# Substitution trials on a minibinder against ribosomal protein L44e

The target was 50S ribosomal protein L44e from the Asgard group.

Target sequence: MAGSKKTCSITGCDKPSKRSFSAPRINPSVNKVGLTVEDSRQRKTYLCREHWKQVKKAYKKARAPERMRWGP

Starting minibinder: SEEEEREMARLVGEIMGLIRKMSGEQKKKVFDKADEAIVAADILIEVAEKGSPEEAFKKAKEADISVEDLKEVLKVAEKVLAS

Structure prediction before any mutation:
Amino acid sequence: MAGSKKTCSITGCDKPSKRSFSAPRINPSVNKVGLTVEDSRQRKTYLCREHWKQVKKAYKKARAPERMRWGP
Amino acid sequence: SEEEEREMARLVGEIMGLIRKMSGEQKKKVFDKADEAIVAADILIEVAEKGSPEEAFKKAKEADISVEDLKEVLKVAEKVLAS
């Protein structure tokens, strides 16, 4: 079933992964949208297309203060 | 692989060189245009502020950034500087 293809890390999701990320980098944004990573001890977090779309939006929002610090 | 790591190091070095030439507005454009590679762009802009190309390469490896993501960031950075 899961063979060499990774499955979305979100609890209860069985869709194929679209993107993967370092867990420390992405998991805060996953949690911000109310999603739970099935095994948060894993080094990588895999996200299906739909979950990545949600998490990407939160990631961009979370980085807005840092983006403003880059100046003109 | 060794080949992949050499390519990552080359890409990281090129991207760092481009980002260091950028104004804050140009960095914002790279971040905004990176789309699927936004996490990679974010890390490299962050490291370009205070770090070396060697530190950037280390951070890219630690974050599991792919060669594909680095190629996309480079393309976006070149486009932003050309505009």

Every structure and binding change described here was computed from predicted interfaces, and none was measured.

## Trial 1: Ile38Tyr

Where Ile38Tyr was made, the binder's predicted affinity dropped sharply. Ile38, in the binder's third helix, had nestled against target Trp52, Tyr59 and Lys60. The tyrosine variant could not be placed reliably on the target, so its contacts were unknown. A large ring may simply not have fitted a site that suited a compact, branched side chain. The starting design remained the baseline.

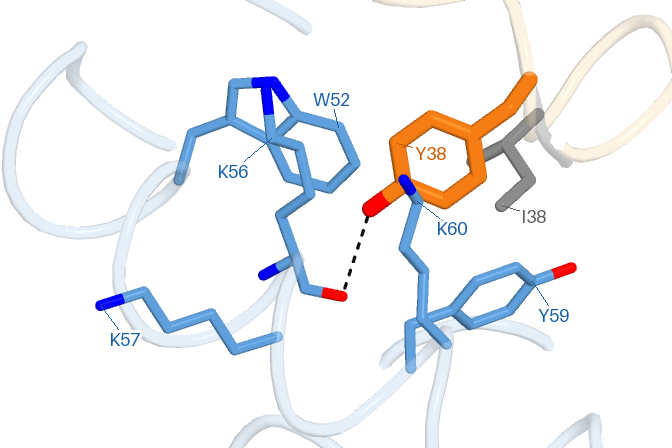
Ile38Tyr, with the old side chain in gray, the new one in orange, and target Trp52, Lys56, Lys57, Tyr59 and Lys60 in blue. Each close-up shows one of several predicted models, with close polar atoms joined by dashes; the text follows the consensus of the predictions, so the two can differ.

## Trial 2: Asp32Gln

With Asp32Gln in place, modelled binding stayed about level. Asp32, in the binder's second helix, had formed a salt bridge with target Arg67, whereas neutral glutamine only grazed that arginine and target Lys60. New salt bridges from binder Glu36 to target Arg19 and from binder Asp42 to target Arg25 may have offset the loss. The substitution was not kept.

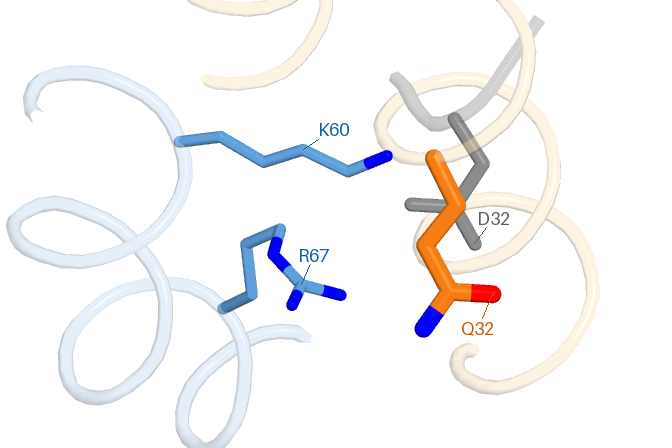
Asp32Gln with target Lys60 and Arg67.

## Trial 3: Glu62Asn

The model estimated that Glu62Asn left binding essentially unchanged. Glu62, in the binder's fourth helix, had only brushed target Ser22, and asparagine made no lasting contact. There was apparently little to lose at this peripheral position, and the baseline kept its glutamate.

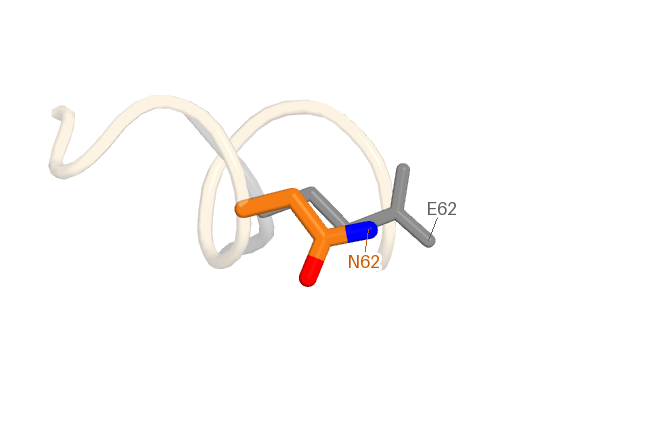
Glu62Asn, with the old binder laid onto the new pose and no target residue near enough to draw.

## Trial 4: Glu25His

Glu25His was predicted to be roughly equivalent to the baseline. In the binder's second helix, Glu25 had rested against target Pro72 and shared a backbone hydrogen bond with it. Histidine lost the packing but preserved the bond, which needs no particular side chain and may explain the tolerance. Binder Asp42 again paired with target Arg25. The substitution was not carried forward.

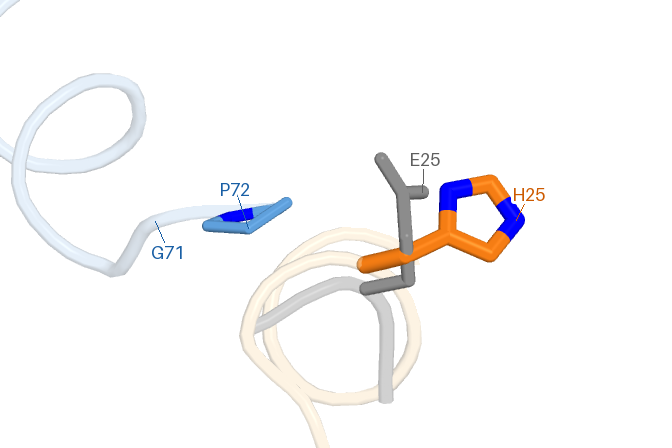
Glu25His beside target Gly71 and Pro72.

## Trial 5: Glu36Asp

Once the binder underwent Glu36Asp, its complex with the target was expected to form more readily. Position 36 lay in the loop between the binder's second and third helices. Both acids hydrogen-bonded to target Trp52 and formed a salt bridge with target Lys56. Aspartate gave up the packing on Trp52 and exchanged a backbone hydrogen bond to target Arg19 for packing and a salt bridge with that arginine.

Elsewhere, binder Asp32 gained a backbone hydrogen bond to target Lys60, and binder Asp42 paired with target Arg25, although that pairing had appeared before without a net benefit. Being one methylene shorter probably seated the carboxylate better among the target's basic side chains. This variant became the baseline.

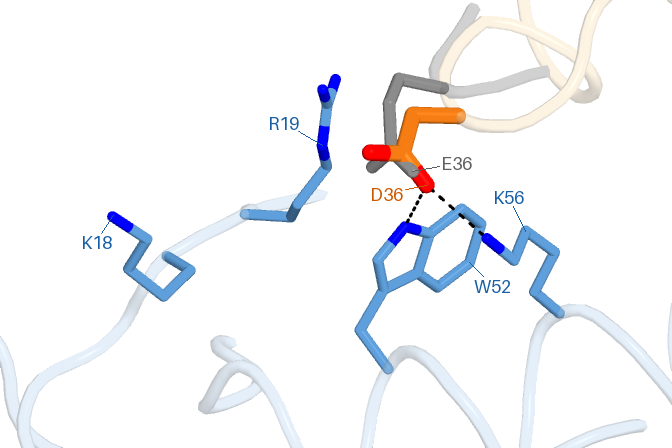
Glu36Asp among target Lys18, Arg19, Trp52 and Lys56.

## Trial 6: Gly13Asp and Leu81Ala

With Gly13Asp and Leu81Ala made together, binding was predicted to be better. These positions, in the binder's first and fifth helices, had no stable contact with the target before or after. Binder Glu49 came to rest on target Trp70, while binder Ile38 lost its packing on target Tyr59 and binder Asp64 lost a hydrogen bond to target Ser20.

Those shifts did not clearly explain the gain. Replacing a helical glycine can steady a fold, but neither substitution was tested alone, so neither could take the credit. Both joined Glu36Asp in the baseline.

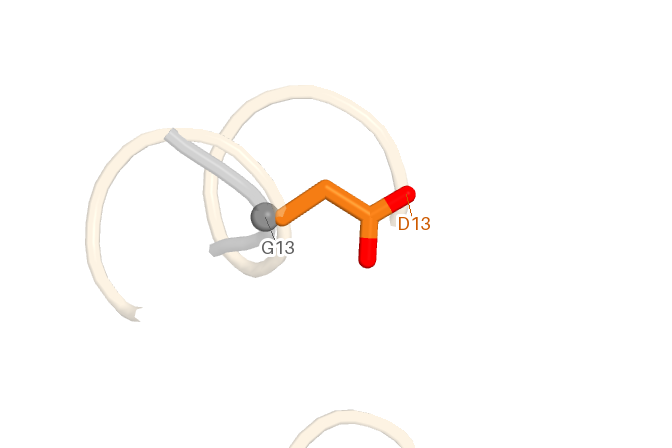
Gly13Asp, with no target residue close enough to be shown.

## Trial 7: Ile45Leu

Where Ile45Leu was made, computed affinity was preserved. Either side chain reached from the binder's third helix to lie against target Trp70, and binder Glu49 added a hydrogen bond to the same tryptophan. The broad indole ring seemed to accept both hydrophobic isomers regardless of their branching. The baseline retained Ile45.

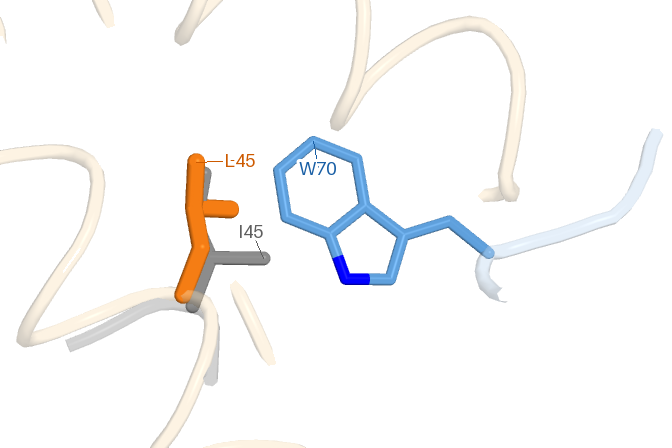
Ile45Leu next to target Trp70.

## Trial 8: Val39Leu

With Val39Leu in place, predicted binding fell. Val39, in the binder's third helix, had sat against target Phe21, Arg25 and Tyr59. Leucine kept the aromatic contacts but touched target Ile26 instead of Arg25. Binder Lys28 and Ile38 gained packing on target Trp70 and Tyr59, respectively, but binder Glu46 lost its salt bridge to target Arg63. The longer side chain may have disturbed a snug fit, and valine stayed.

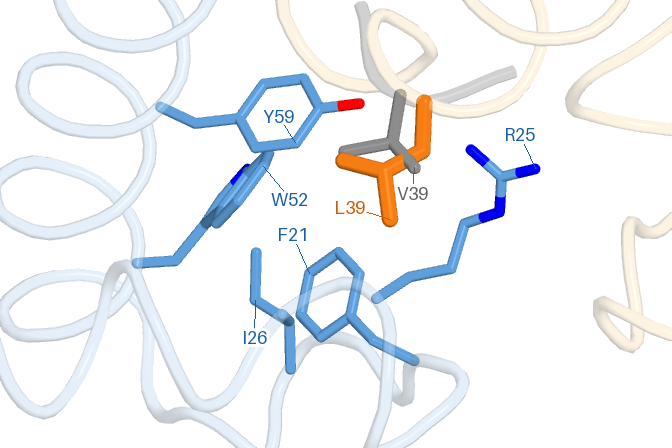
Val39Leu with target Phe21, Arg25, Ile26, Trp52 and Tyr59.

## Trial 9: Asp42Asn and Asp69Phe

The model estimated that Asp42Asn and Asp69Phe together greatly diminished binding. In the binder's third helix, Asn42 kept aspartate's hydrogen bond to target Tyr59 and its packing on Tyr59 and Arg63, but lost the salt bridges to target Arg25 and Arg63. In the fifth helix, Phe69 replaced a salt bridge to target Arg19 with packing on Arg19 and Phe21.

Binder Glu68 took over the pairing with target Arg19, while binder Asp36 lost a backbone hydrogen bond to it that the baseline had regained. Removing acids that faced arginines was a plausible cause, though the trial could not divide the blame. Neither substitution was kept.

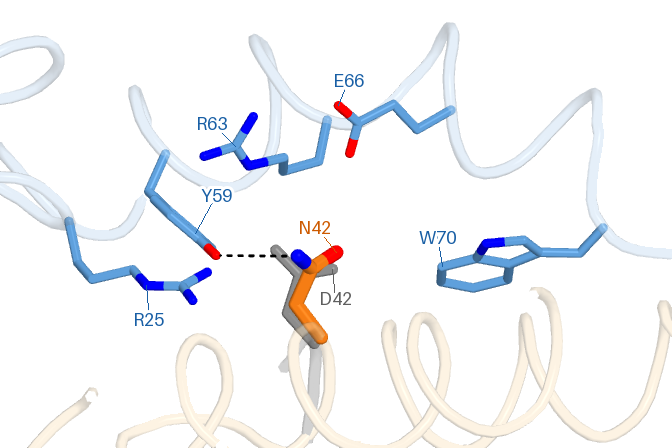
Asp42Asn with target Arg25, Tyr59, Arg63, Glu66 and Trp70.

## Trial 10: Asp36Glu and Val39Asp

Against the baseline, Asp36Glu combined with Val39Asp gave far weaker modelled binding. The binder's restored Glu36 still paired with target Lys56 but lost its salt bridge and packing with target Arg19. Binder Asp39 paired with that arginine instead, yet sat among target Phe21, Trp52 and Tyr59, where stripping water from a carboxylate was probably costly.

Further along the helix, binder Ile43, Glu46 and Glu49 lost contacts with target Arg25, Arg63 and Trp70, respectively. Either substitution could have contributed, and both were discarded.

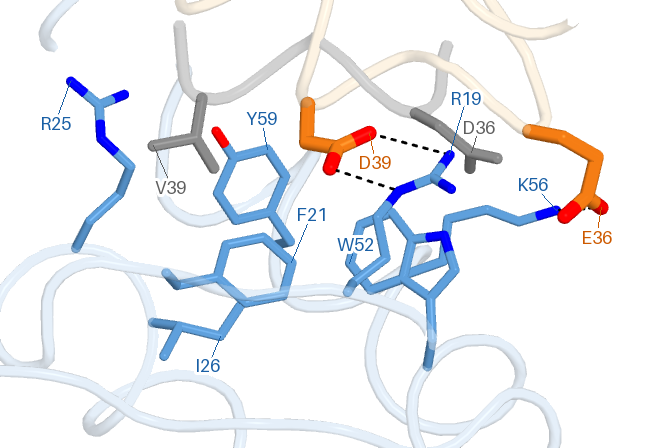
Val39Asp and Asp36Glu with target residues including Arg19, Phe21, Trp52, Lys56 and Tyr59.

## Trial 11: Asp42Glu

After Asp42Glu, the complex was predicted to form less readily. The binder's Glu42 retained the salt bridges to target Arg25 and Arg63 and the hydrogen bond to target Tyr59. It also reached target Trp70, which binder Glu49 no longer lay against. Such similar contacts left the decline largely unexplained, although they suggested that length mattered here even with the charge intact. Asp42 remained in the baseline.

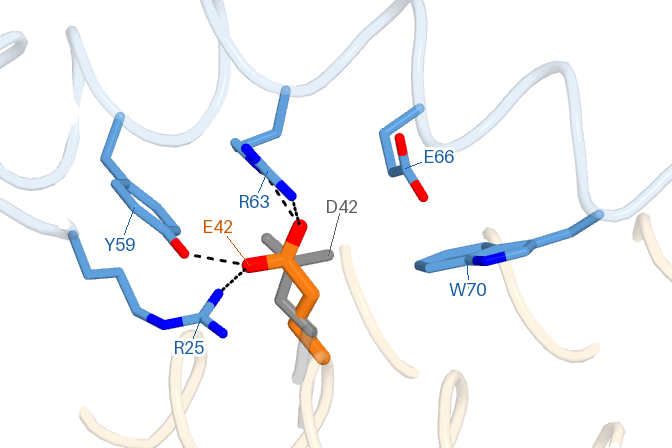
Asp42Glu among target Arg25, Tyr59, Arg63, Glu66 and Trp70.

## Trial 12: Asp64Gly

With Asp64Gly, binding to the target was expected to be poorer. Asp64, in the loop after the binder's fourth helix, had lain along target Lys44 and formed a salt bridge with it. Glycine only skimmed target Ser20 and Lys44. A new backbone hydrogen bond between binder Ala63 and target Ser22 apparently did not make up for the missing side chain, and binder Glu49 also slipped off target Trp70. The baseline was unchanged.

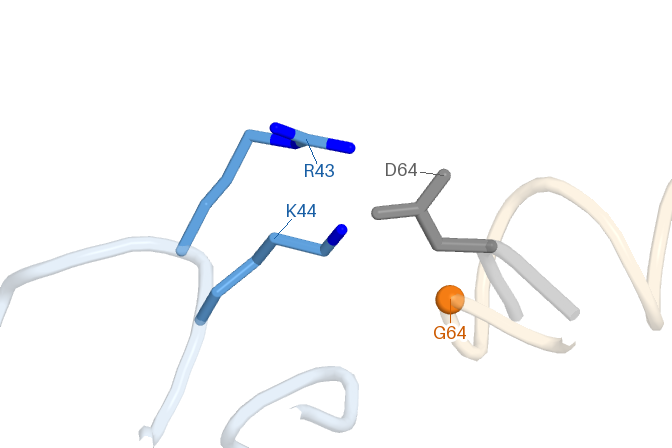
Asp64Gly beside target Arg43 and Lys44.

## Trial 13: Asp69Gly

Where Asp69Gly was made, predicted affinity held about steady. The binder's Asp69 had formed a salt bridge with target Arg19, and glycine made no persistent contact. Binder Glu72 paired with the arginine in its place, which probably cushioned the loss. This hinted that losing Asp69's charge was not the main problem in trial 9, though phenylalanine could have carried its own penalty. Glycine was not adopted.

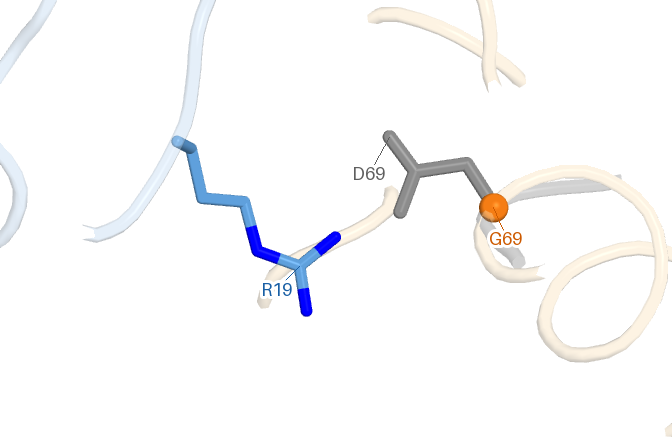
Asp69Gly with target Arg19.

## Trial 14: Asp64Thr

With Asp64Thr in place, computed binding declined. Threonine in this binder loop still leaned on target Lys44 and added a hydrogen bond to the backbone of target Ser20, but it could not form aspartate's salt bridge. Since glycine and threonine both lost that pairing and both fared worse, the negative charge was the likely requirement. The baseline kept Asp64.

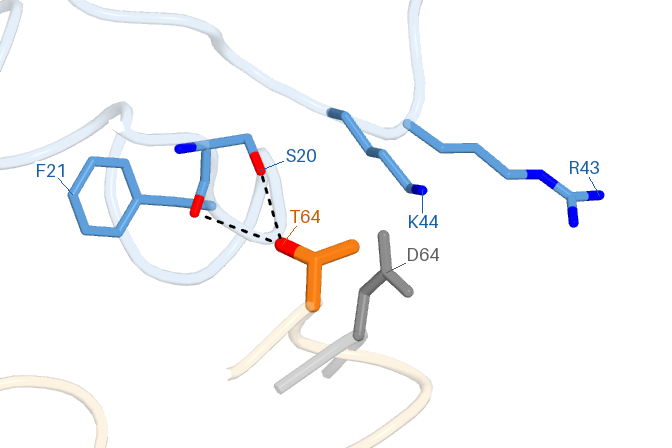
Asp64Thr with target Ser20, Phe21, Arg43 and Lys44.

## Trial 15: Val39Asn

The model estimated that Val39Asn severely weakened binding. The binder's valine had touched target Phe21, Arg25 and Tyr59, while asparagine reached only Phe21. Binder Lys28 and Ile38 gained some packing, and binder Glu49 lost its own. A polar amide seemed a poor match for this largely aromatic patch. Together with the leucine result, that pointed to a need for a small hydrophobic side chain, and Val39 stayed.

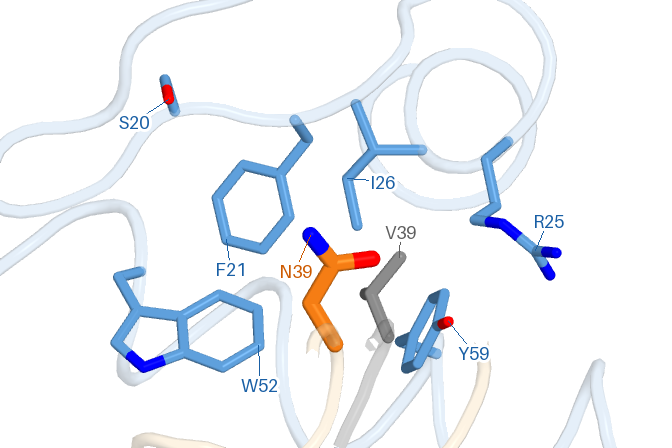
Val39Asn with target Ser20, Phe21, Arg25, Ile26, Trp52 and Tyr59.

## Trial 16: Asp36Glu

Compared with the baseline, Asp36Glu alone was predicted to bind more weakly. Glutamate in the binder loop kept the hydrogen bonds to target Arg19 and Trp52 and the salt bridge to target Lys56, but lost the packing and salt bridge with Arg19. This reversal of trial 5 again favored the shorter acid, which was retained. The loss was smaller than in trial 10, implying that Val39Asp had added to the damage there.

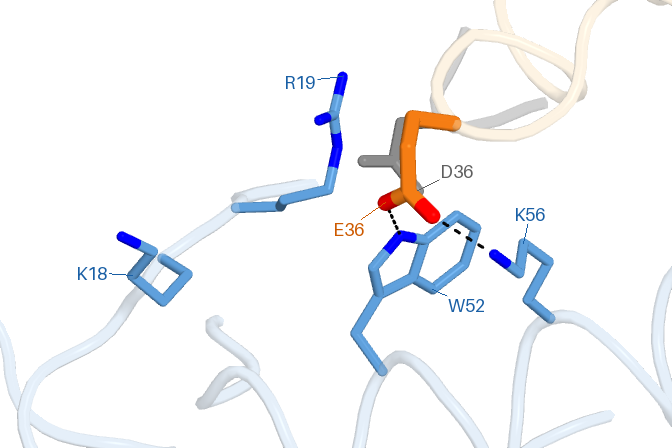
Asp36Glu among target Lys18, Arg19, Trp52 and Lys56.

## Trial 17: Ala63Asn

Once the binder underwent Ala63Asn, the complex was expected to form more readily. Ala63, at the end of the binder's fourth helix, had scarcely reached target Ser22. Asparagine hydrogen-bonded to both the backbone and side chain of that serine and settled against target Phe21. An amide can donate and accept hydrogen bonds, which probably suited this target strand.

Binder Ile38 and Asp64 also recovered their contacts with target Tyr59 and Ser20, respectively. These gains apparently outweighed binder Lys59 approaching the like-charged target Arg25 and the loss of packing by binder Asp36 and Glu49. The substitution was kept.

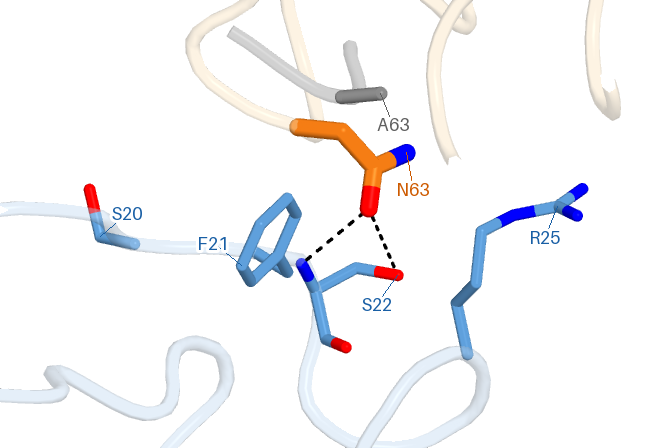
Ala63Asn with target Ser20, Phe21, Ser22 and Arg25, the old binder laid onto the new pose.

## The final design

The best design carried Gly13Asp, Glu36Asp, Ala63Asn and Leu81Ala. It was predicted to bind far better than the starting design, and its interface was modelled with confidence.

Final sequence: SEEEEREMARLVDEIMGLIRKMSGEQKKKVFDKADDAIVAADILIEVAEKGSPEEAFKKAKENDISVEDLKEVLKVAEKVAAS

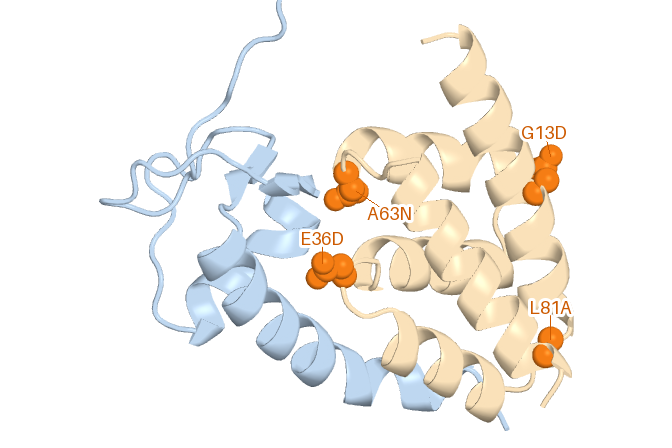
The whole final complex, with the target in pale blue, the binder in pale orange and side chains that differ from the start as orange spheres.

## What this target wants from a binder

The predictions favored a closely fitted hydrophobic center surrounded by acids. Binder Ile38 and Val39 supplied compact, branched side chains for target Phe21, Trp52 and Tyr59. Binder Phe31, which was never varied, and either isoleucine or leucine at 45 covered target Trp70.

Among the binder's acids, aspartate was preferred over glutamate at 36, near target Arg19 and Lys56, and at 42, between target Arg25 and Arg63. Aspartate also beat the neutral replacements at 64, opposite target Lys44. Asparagine at binder position 63 provided a hydrogen-bonding partner for target Ser22.

The predictions disfavored a bulky ring at binder position 38, larger or polar residues at 39, longer acids at 36 and 42, and loss of charge at 64. The single substitutions tried at 25, 32, 62 and 69 made little difference, so not every salt bridge appeared essential. Gly13Asp and Leu81Ala were favored as a pair, for reasons the interface did not reveal.